The starting design was a 90-residue helical minibinder set against a Rieske domain-containing protein from Alphaproteobacteria.

Target sequence: MAIPEREEILVGDAAELVEGKFKIIKQGTLNIGVTRLRDGTIRAVRNRCPHKGAAICKGIIGGTWPPSAPGDLAYDREGEILVCPWHGFEYDLKTGDELYRKVPTRLRFYEVIERERKIYLLVARGAADTQDSDASAA

Starting binder sequence: QFELSKEEFIEIFKAVSGKGPFSLELAEFPNIVRVIFIKLGLTPERRAEKKMLLKAYKLYSESKGKSAEEVLEILKRELKEPLEEALEAQ

Predicted starting complex, target first:
């Protein structure tokens, strides 16, 4: 019946998001990494590896070596794969899915809104309770 | 010093495979190589990664009759050159 309320959290200027790097947003219970993919898509990822809870956004954004015979090794998908720094698990930044597993774990994504060259996260109301309505102060 | 101890290699393999050393699927070897770079504070470098993967795959395919400890020692030795090359490039 009731639909959960959402609130917007400012990430920053869109121009600040670069390929291959995360901007980290920590507020209240939120710990989210925001990056730009090569195709221009902005991706917001919970900074917690689904496997064992590593700060996955401290990992590497790169490509992958698909399973093959040794003579057929080819590097692929540069800029699309997030590699966990603890155990090297590889996640597709487009879908969130772990690669090359029969039962994959999945990244947690957050919705992103771009408005007037600024980037906002859309999160559940109360997720950043320590941040009040500063912009409406007065 | 960018050489991993035997204990560190075993820890990495157990964490990645969940099944113990050398029960990994081929798809899991890139995970091992990249964790090695991260643990040593090196940026993964495509040429060195490929050399490490090729050495690991060859060792894996030729490990018939070898103990896990023997395979780990050989792998540790064989990966030294690619890692040294990656360090020099950085």
């Amino acid at each position: 019946m009731a639909i959960p309320e959402r609130e917007e959290i400012l990430v920053g200027d869109a121009a600040e998001l670069v390929e291959g790097k995360f901007k980290i947003i920590k507020q209240g219970t939120l710990n989210i990494g925001v990056t730009r993919l090569r195709d221009g898509t902005i991706r917001a990822v919970r900074n917690r590896c689904p496997h064992k809870g590593a700060a996955i956004c401290k990992g590497i954004i790169g490509g992958t070596w698909p399973p093959s015979a040794p003579g057929d090794l080819a590097y692929d998908r540069e800029g699309e794969i997030l590699v966990c720094p603890w155990h090297g698990f590889e996640y597709d930044l487009k879908t969130g899915d772990e690669l090359y597993r029969k039962v994959p774990t999945r990244l947690r994504f957050y919705e992103v809104i771009e408005r007037e060259r600024k980037i906002y996260l859309l999160v559940a109301r109360g997720a950043a309770d320590t941040q009040d309505s500063d912009a409406s102060a007065a | 010093q960018f050489e991993l101890s035997k204990e560190e290699f075993i820890e990495i393999f157990k964490a990645v495979s969940g099944k113990g050393p050398f029960s990994l699927e081929l798809a899991e070897f890139p995970n091992i190589v990249r964790v090695i770079f991260i643990k040593l504070g090196l940026t993964p470098e495509r040429r060195a990664e490929k050399k490490m993967l090729l050495k690991a795959y060859k060792l894996y395919s030729e490990s018939k009759g070898k103990s896990a400890e023997e395979v780990l020692e050989i792998l540790k030795r064989e990966l030294k050159e690619p890692l040294e090359e990656a360090l020099e490039a950085q």

The binder sat mainly on the target's loops. From its first helix, Ala15 and Val16 rested on target His87. Its second helix reached from target Pro67 to Ile60 and Pro85, with binder Glu28 and Arg34 forming salt bridges to target Arg101 and Glu90, respectively. Its third helix lay along target Trp65, Pro70, Leu73 and Tyr75.

The structures were computed, and every effect on binding was a prediction drawn from the modelled interface, with nothing measured. Each variant was built on the best design so far, the incumbent, and compared with it. All changes were to the binder.

R34K/I38T altered two residues in the second helix. Arg34 had paired with target Glu90, hydrogen-bonded to the Gly63 backbone and leaned on Val83, while Ile38 had touched target Ile60 and Pro85. The variant scored far below the starting design, and no reliable complex emerged. Lysine keeps the charge but lacks arginine's branched set of hydrogen-bond donors, and threonine offers less nonpolar surface, so either could have been responsible.

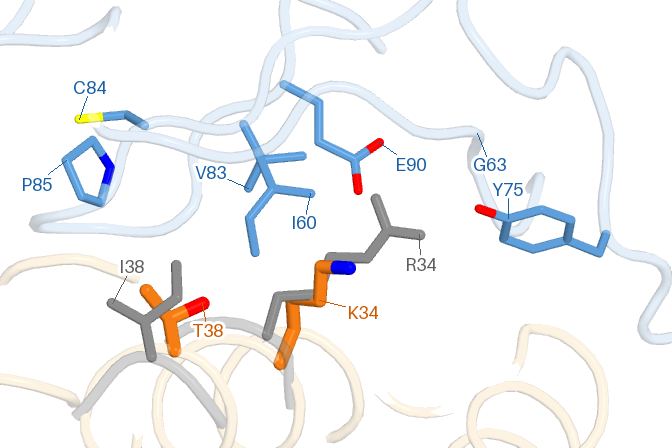
R34K/I38T laid onto the earlier pose near target Ile60, Gly63, Pro85 and Glu90, with old side chains gray, new ones orange and target residues blue. In every panel, a dashed line is a polar contact in that particular model; only those that persist from model to model count as bonds in the text.

A27Y/S67T replaced a second-helix alanine that touched target Pro67 and a binder loop serine with no steady target contact. It outperformed the starting design in silico and became the incumbent. Tyr27 reached target Tyr100 and Arg101, while Thr67 stayed out of the interface. An aromatic ring can lie against both another ring and an arginine, making Tyr27 the likelier contributor, though the changes were not separated.

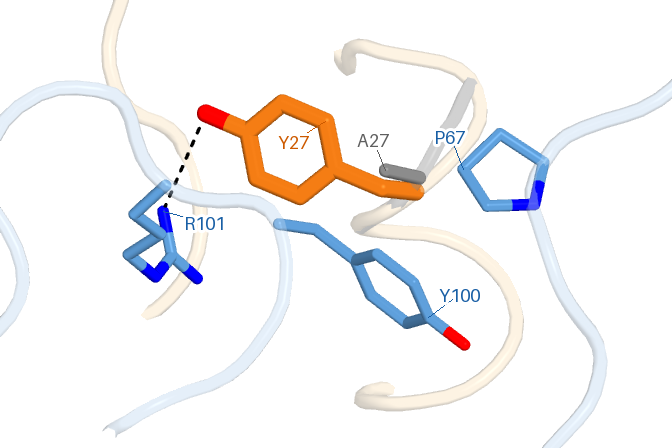
A27Y with target Pro67, Tyr100 and Arg101.

Y27F/Y57F removed the hydroxyls from Tyr27, beside target Tyr100 and Arg101, and from third-helix Tyr57, beside target Pro70 and Leu73. The pair was predicted to be neutral, and the incumbent stayed. Both phenylalanines kept those partners, although binder Asn31 lost a hydrogen bond to target Arg101. The rings apparently mattered more than the hydroxyls.

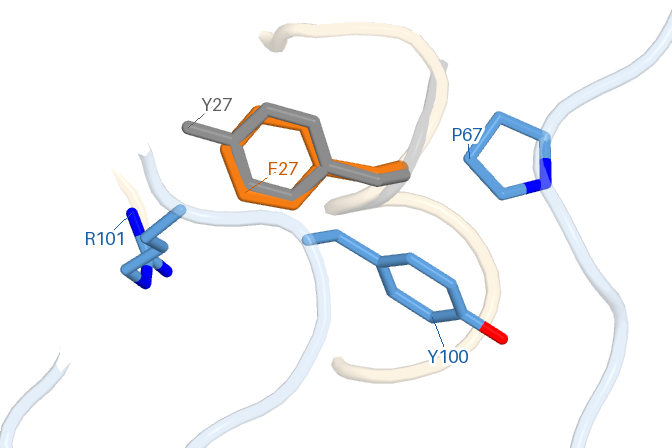
Y27F with target Pro67, Tyr100 and Arg101.

A15N/P30L changed Ala15, which lay on target His87, and second-helix Pro30, which lay on target Trp65. This variant ranked lower. Asn15 gained hydrogen bonds to target Lys52 and His87, but Leu30 only grazed Trp65. Binder Arg34 also lost a hydrogen bond to target Tyr75, and binder Leu53 left target Leu73. Looser packing may have outweighed the new polar contacts.

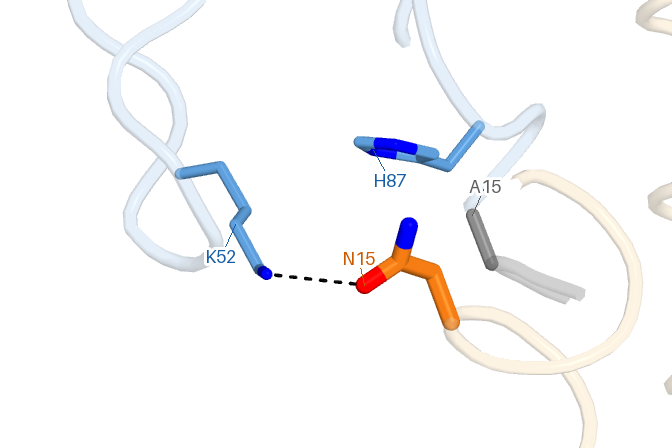
A15N with target Lys52 and His87.

E28D/L54K shortened the glutamate paired with target Arg101 and put a charge in place of third-helix Leu54, which touched target Pro70 and Leu73. It was inferior by the score. Asp28 held no steady contact, Lys54 merely brushed Leu73, and binder Tyr27 came away from Arg101. Aspartate was probably too short for the salt bridge, and lysine a poor match for the nonpolar patch.

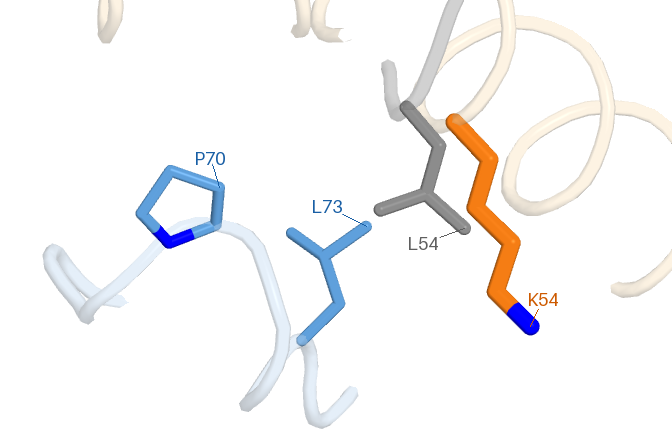
L54K with target Pro70 and Leu73.

Y27E/K39G exchanged the ring on target Tyr100 and Arg101 for an acid, and removed a second-helix lysine that only skimmed target Trp86. The combination was predicted to be strongly deleterious, with no dependable placement of the binder. Loss of aromatic packing and glycine's tendency to weaken helices were both plausible causes.

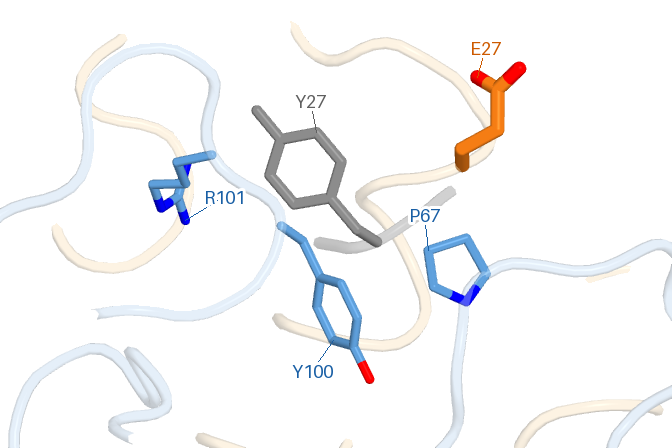
Y27E laid onto the earlier pose beside target Pro67, Tyr100 and Arg101.

E28L, on its own, put a nonpolar side chain in place of the glutamate paired with target Arg101. It ranked far lower than the incumbent. Leu28 found no lasting partner, binder Tyr27 and Asn31 both lost Arg101, and binder Pro30 lost target Trp65. The salt bridge seemed to hold the arginine where neighbouring binder residues could use it.

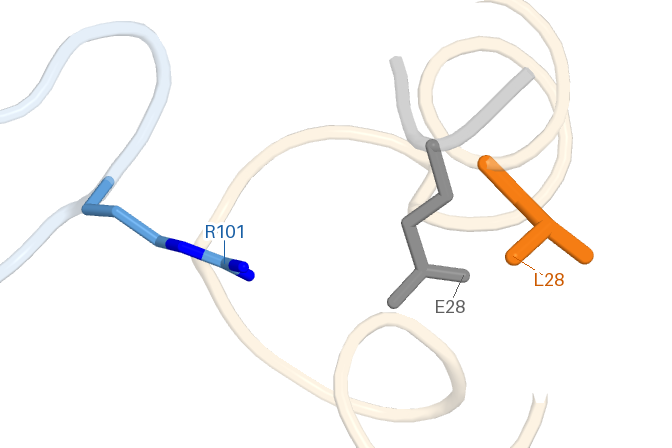
E28L with target Arg101.

Y27E was next made alone, again replacing the ring against target Tyr100 and Arg101. It underperformed in silico. Glu27 settled on target Pro67 without pairing with Arg101, and binder Arg34 lost its hydrogen bond to target Tyr75. A negative charge was apparently no substitute for the ring. The drop was smaller than with Y27E/K39G, suggesting that K39G had added to that loss.

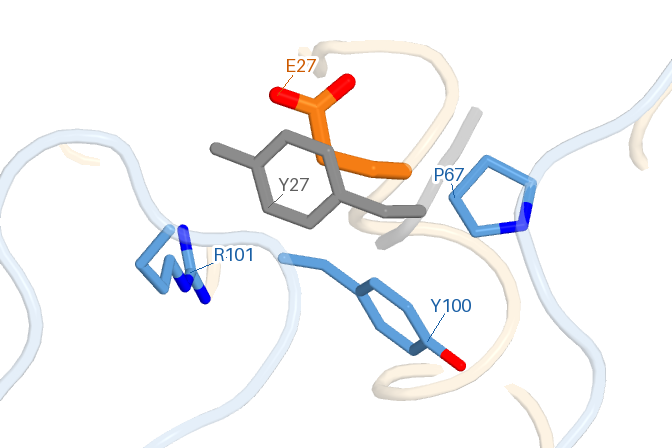
Y27E with target Pro67, Tyr100 and Arg101.

E49S/Y57D changed two third-helix residues: Glu49, which lay against target Trp65 and hydrogen-bonded to it, and Tyr57, which covered target Pro70 and Leu73. The variant scored below the incumbent. Ser49 had no stable contact, Asp57 scarcely reached Pro70, and the binder shifted. Its first helix gained contacts with target His87, Phe89 and Arg101, while its Tyr27 and Glu28 lost their hold around Arg101. The smaller side chains probably left the third helix poorly anchored.

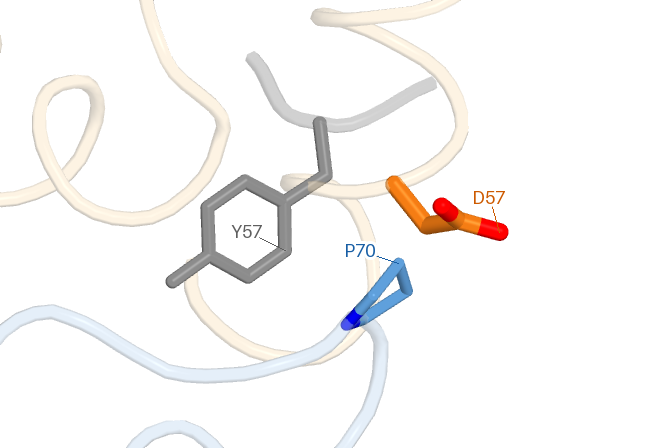
Y57D near target Pro70, with the old binder laid onto the new pose.

E49A trimmed the same glutamate, the partner of target Trp65, to a methyl group. It was far inferior by the score and gave no credible pose. Alanine suits helices, so the likelier cause was losing the hydrogen bond and packing against the tryptophan. Why it fared worse than E49S/Y57D was unclear.

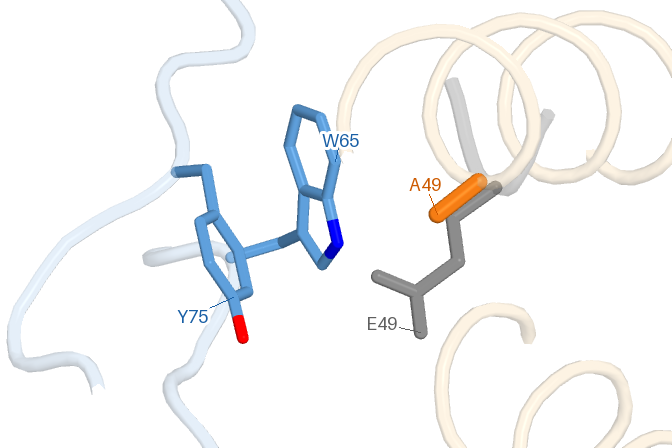
E49A with target Trp65 and Tyr75.

K39F placed an aromatic ring where lysine had made only glancing contact with target Trp86. It scored far below the incumbent, and the binder could not be placed with confidence. The lysine's sparse contacts did not explain so large an effect.

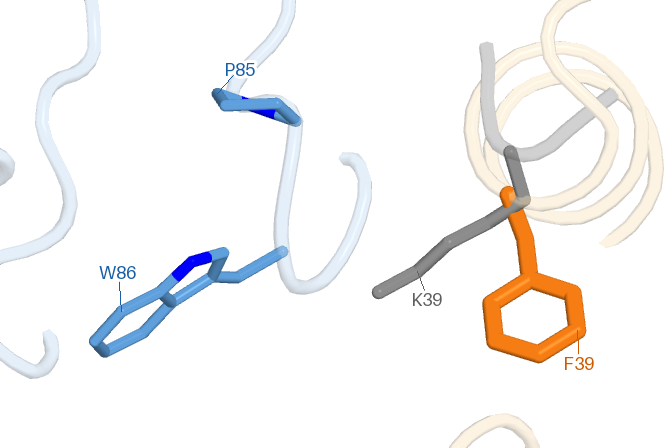
K39F with target Pro85 and Trp86.

E49N/L53F changed Glu49, on target Trp65, together with Leu53, one turn along and touching target Trp65 and Leu73. The variant underperformed by a wide margin in silico, leaving the pose uncertain. Asparagine may have been too short to replace the glutamate, or phenylalanine too bulky for the leucine's place.

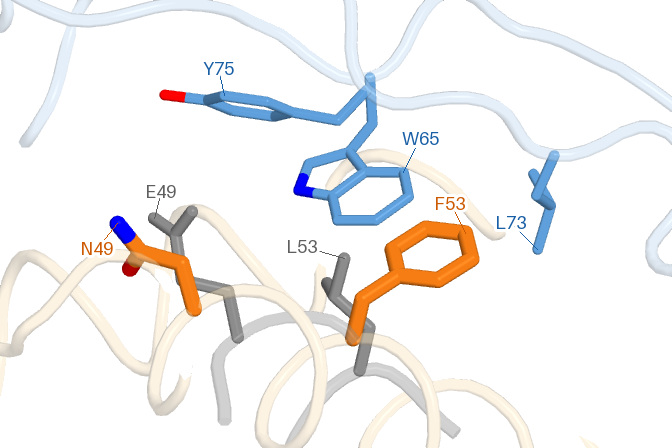
E49N/L53F with target Trp65, Leu73 and Tyr75.

E49W swapped the glutamate on target Trp65 for a large aromatic side chain. It was predicted to be strongly deleterious, and no trustworthy complex formed. With smaller and larger replacements both faring poorly, the site appeared to favor glutamate's combination of reach and a hydrogen-bond acceptor.

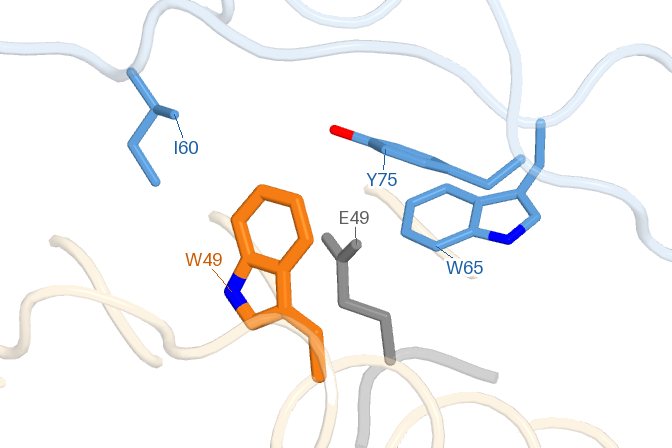
E49W with target Ile60, Trp65 and Tyr75.

A15G/L59V removed the methyl group resting on target His87 and shortened a third-helix leucine that had no steady target contact. The variant was superior by the score and became the incumbent, adding both changes to A27Y/S67T. Gly15 lightly touched target His51, His87 and Phe89, while Val59 remained away from the target. Glycine may have allowed a closer approach, but the contacts did not clearly explain the gain or assign it to either change.

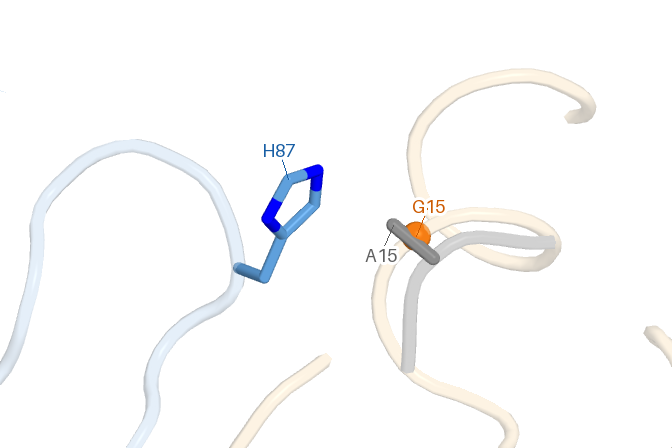
A15G with target His87.

R34N/I38L replaced Arg34, which engaged target Gly63, Tyr75, Val83 and Glu90, and Ile38, which lay on target Ile60 and Pro85. It ranked far lower and yielded no convincing pose. Since leucine is a conservative replacement, suspicion fell mainly on asparagine, which lacks arginine's length and charge, though neither change was made alone.

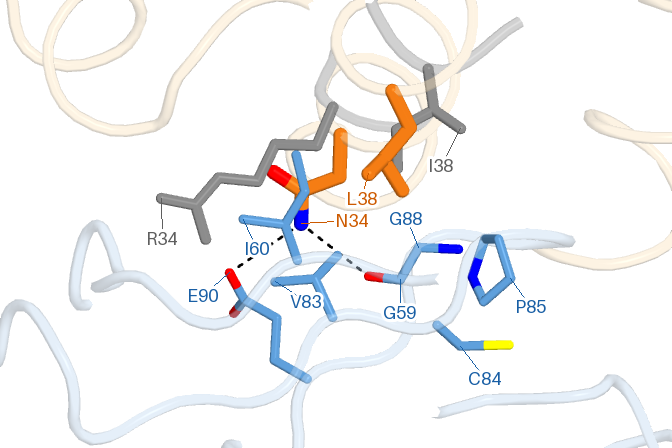
R34N/I38L with target Ile60, Val83, Pro85 and Glu90.

L26E/Y27A changed neighbours in the second helix: Leu26, on target Pro67 and Ser68, and Tyr27, on target Tyr100 and Arg101. The pair was predicted to be deleterious. Glu26 made no persistent contact, Ala27 just brushed Pro67, and binder Asn31 lost its hydrogen bond to Arg101. This fitted a preference for a ring at position 27, although losing the leucine could also have contributed.

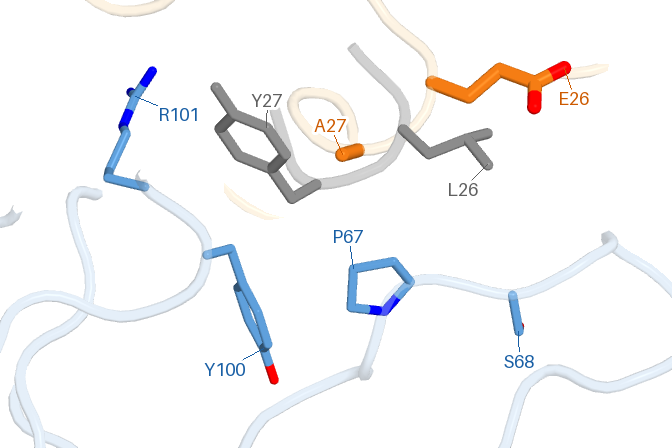
L26E/Y27A with target Pro67, Ser68, Tyr100 and Arg101.

R46W/L53E altered the third helix, where Arg46 had lain on target Trp65 and Tyr75 and paired with Glu78, and Leu53 had touched target Trp65 and Leu73. It scored far below the incumbent. Trp46 turned to target Ile60, while Glu53 kept Leu73 and hydrogen-bonded to the Tyr75 backbone. The binder shifted, gaining some contacts but pulling its Val16 off target His87 and its Tyr27 off target Tyr100 and Arg101. Both new residues had left Trp65, which probably helped unseat the helix.

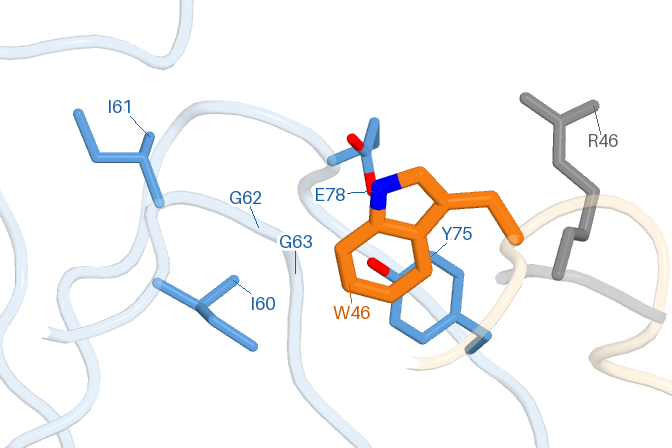
R46W near target Ile60, Tyr75 and Glu78, with the old binder laid onto the new pose.

L26Y/R34P replaced the leucine on target Pro67 and Ser68 and the arginine linking target Gly63, Tyr75, Val83 and Glu90. It was far inferior by the score. Tyr26 hydrogen-bonded to the Ser68 backbone, but Pro34 retained only Val83. Binder Val16, Tyr27 and Glu49 also lost interactions with target His87, Arg101 and Trp65, respectively. Proline was the likelier cause, as it removes arginine's polar contacts and can distort a helix.

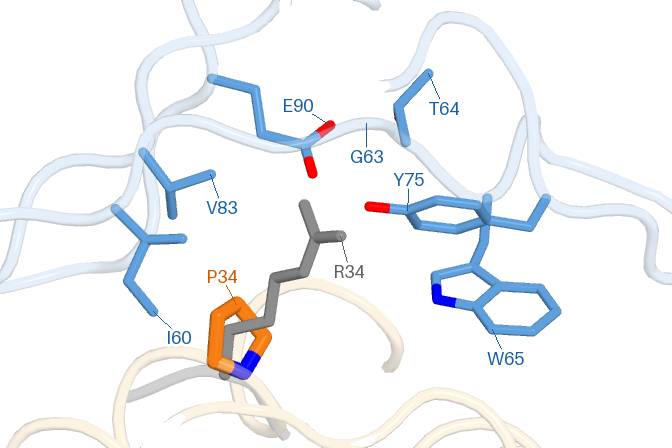
R34P with target Gly63, Tyr75, Val83 and Glu90.

I38F enlarged the second-helix isoleucine lying on target Ile60 and Pro85. It scored above the incumbent and took its place. Phe38 kept both partners and also reached target Gly59. The broader ring probably covered this nonpolar patch more fully, and here the predicted gain belonged to a single change.

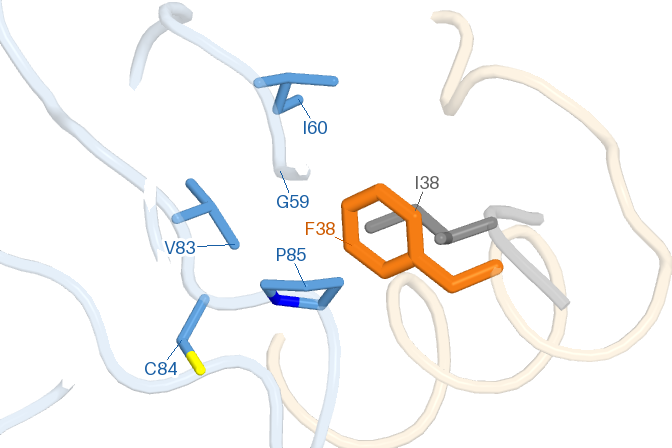
I38F with target Gly59, Ile60 and Pro85.

The best design overall carried A15G/A27Y/I38F/L59V/S67T. It ranked far higher than the start, and its interface was predicted with confidence.

Final binder sequence: QFELSKEEFIEIFKGVSGKGPFSLELYEFPNIVRVIFFKLGLTPERRAEKKMLLKAYKVYSESKGKTAEEVLEILKRELKEPLEEALEAQ

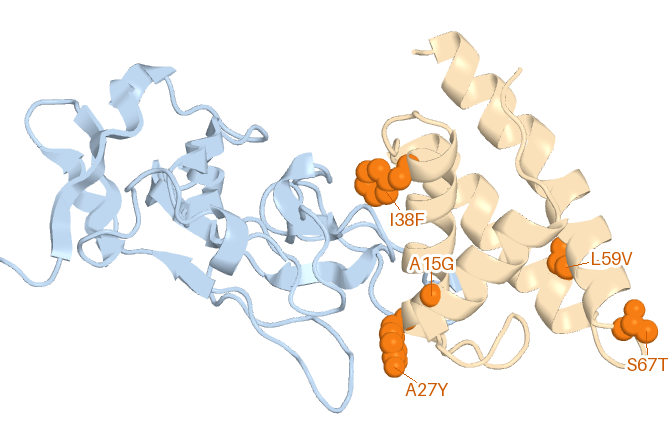
The final complex, with the target pale blue, the binder pale orange and side chains that differ from the start as orange spheres.

The predictions favored aromatic rings at two sites on the binder's second helix: position 27, against target Tyr100 and Arg101, where tyrosine and phenylalanine looked comparable, and position 38, over target Gly59, Ile60 and Pro85. They also favored long charged side chains, with binder Glu28 reaching target Arg101 and binder Glu49 meeting target Trp65, both supported by single changes. Binder Arg34, facing target Glu90, and Arg46, facing target Glu78, appeared worth keeping, though they were only changed in pairs.

Around these, the favored designs covered target Trp65, Pro70 and Leu73 with binder Pro30, Leu53, Leu54 and a ring at 57, and had a small residue at 15 near target His87. The predictions argued against shortening or neutralizing the charged anchors, putting charges on the nonpolar patches, placing proline at 34, or replacing binder Lys39 with glycine or phenylalanine, however slight its contact with the target looked.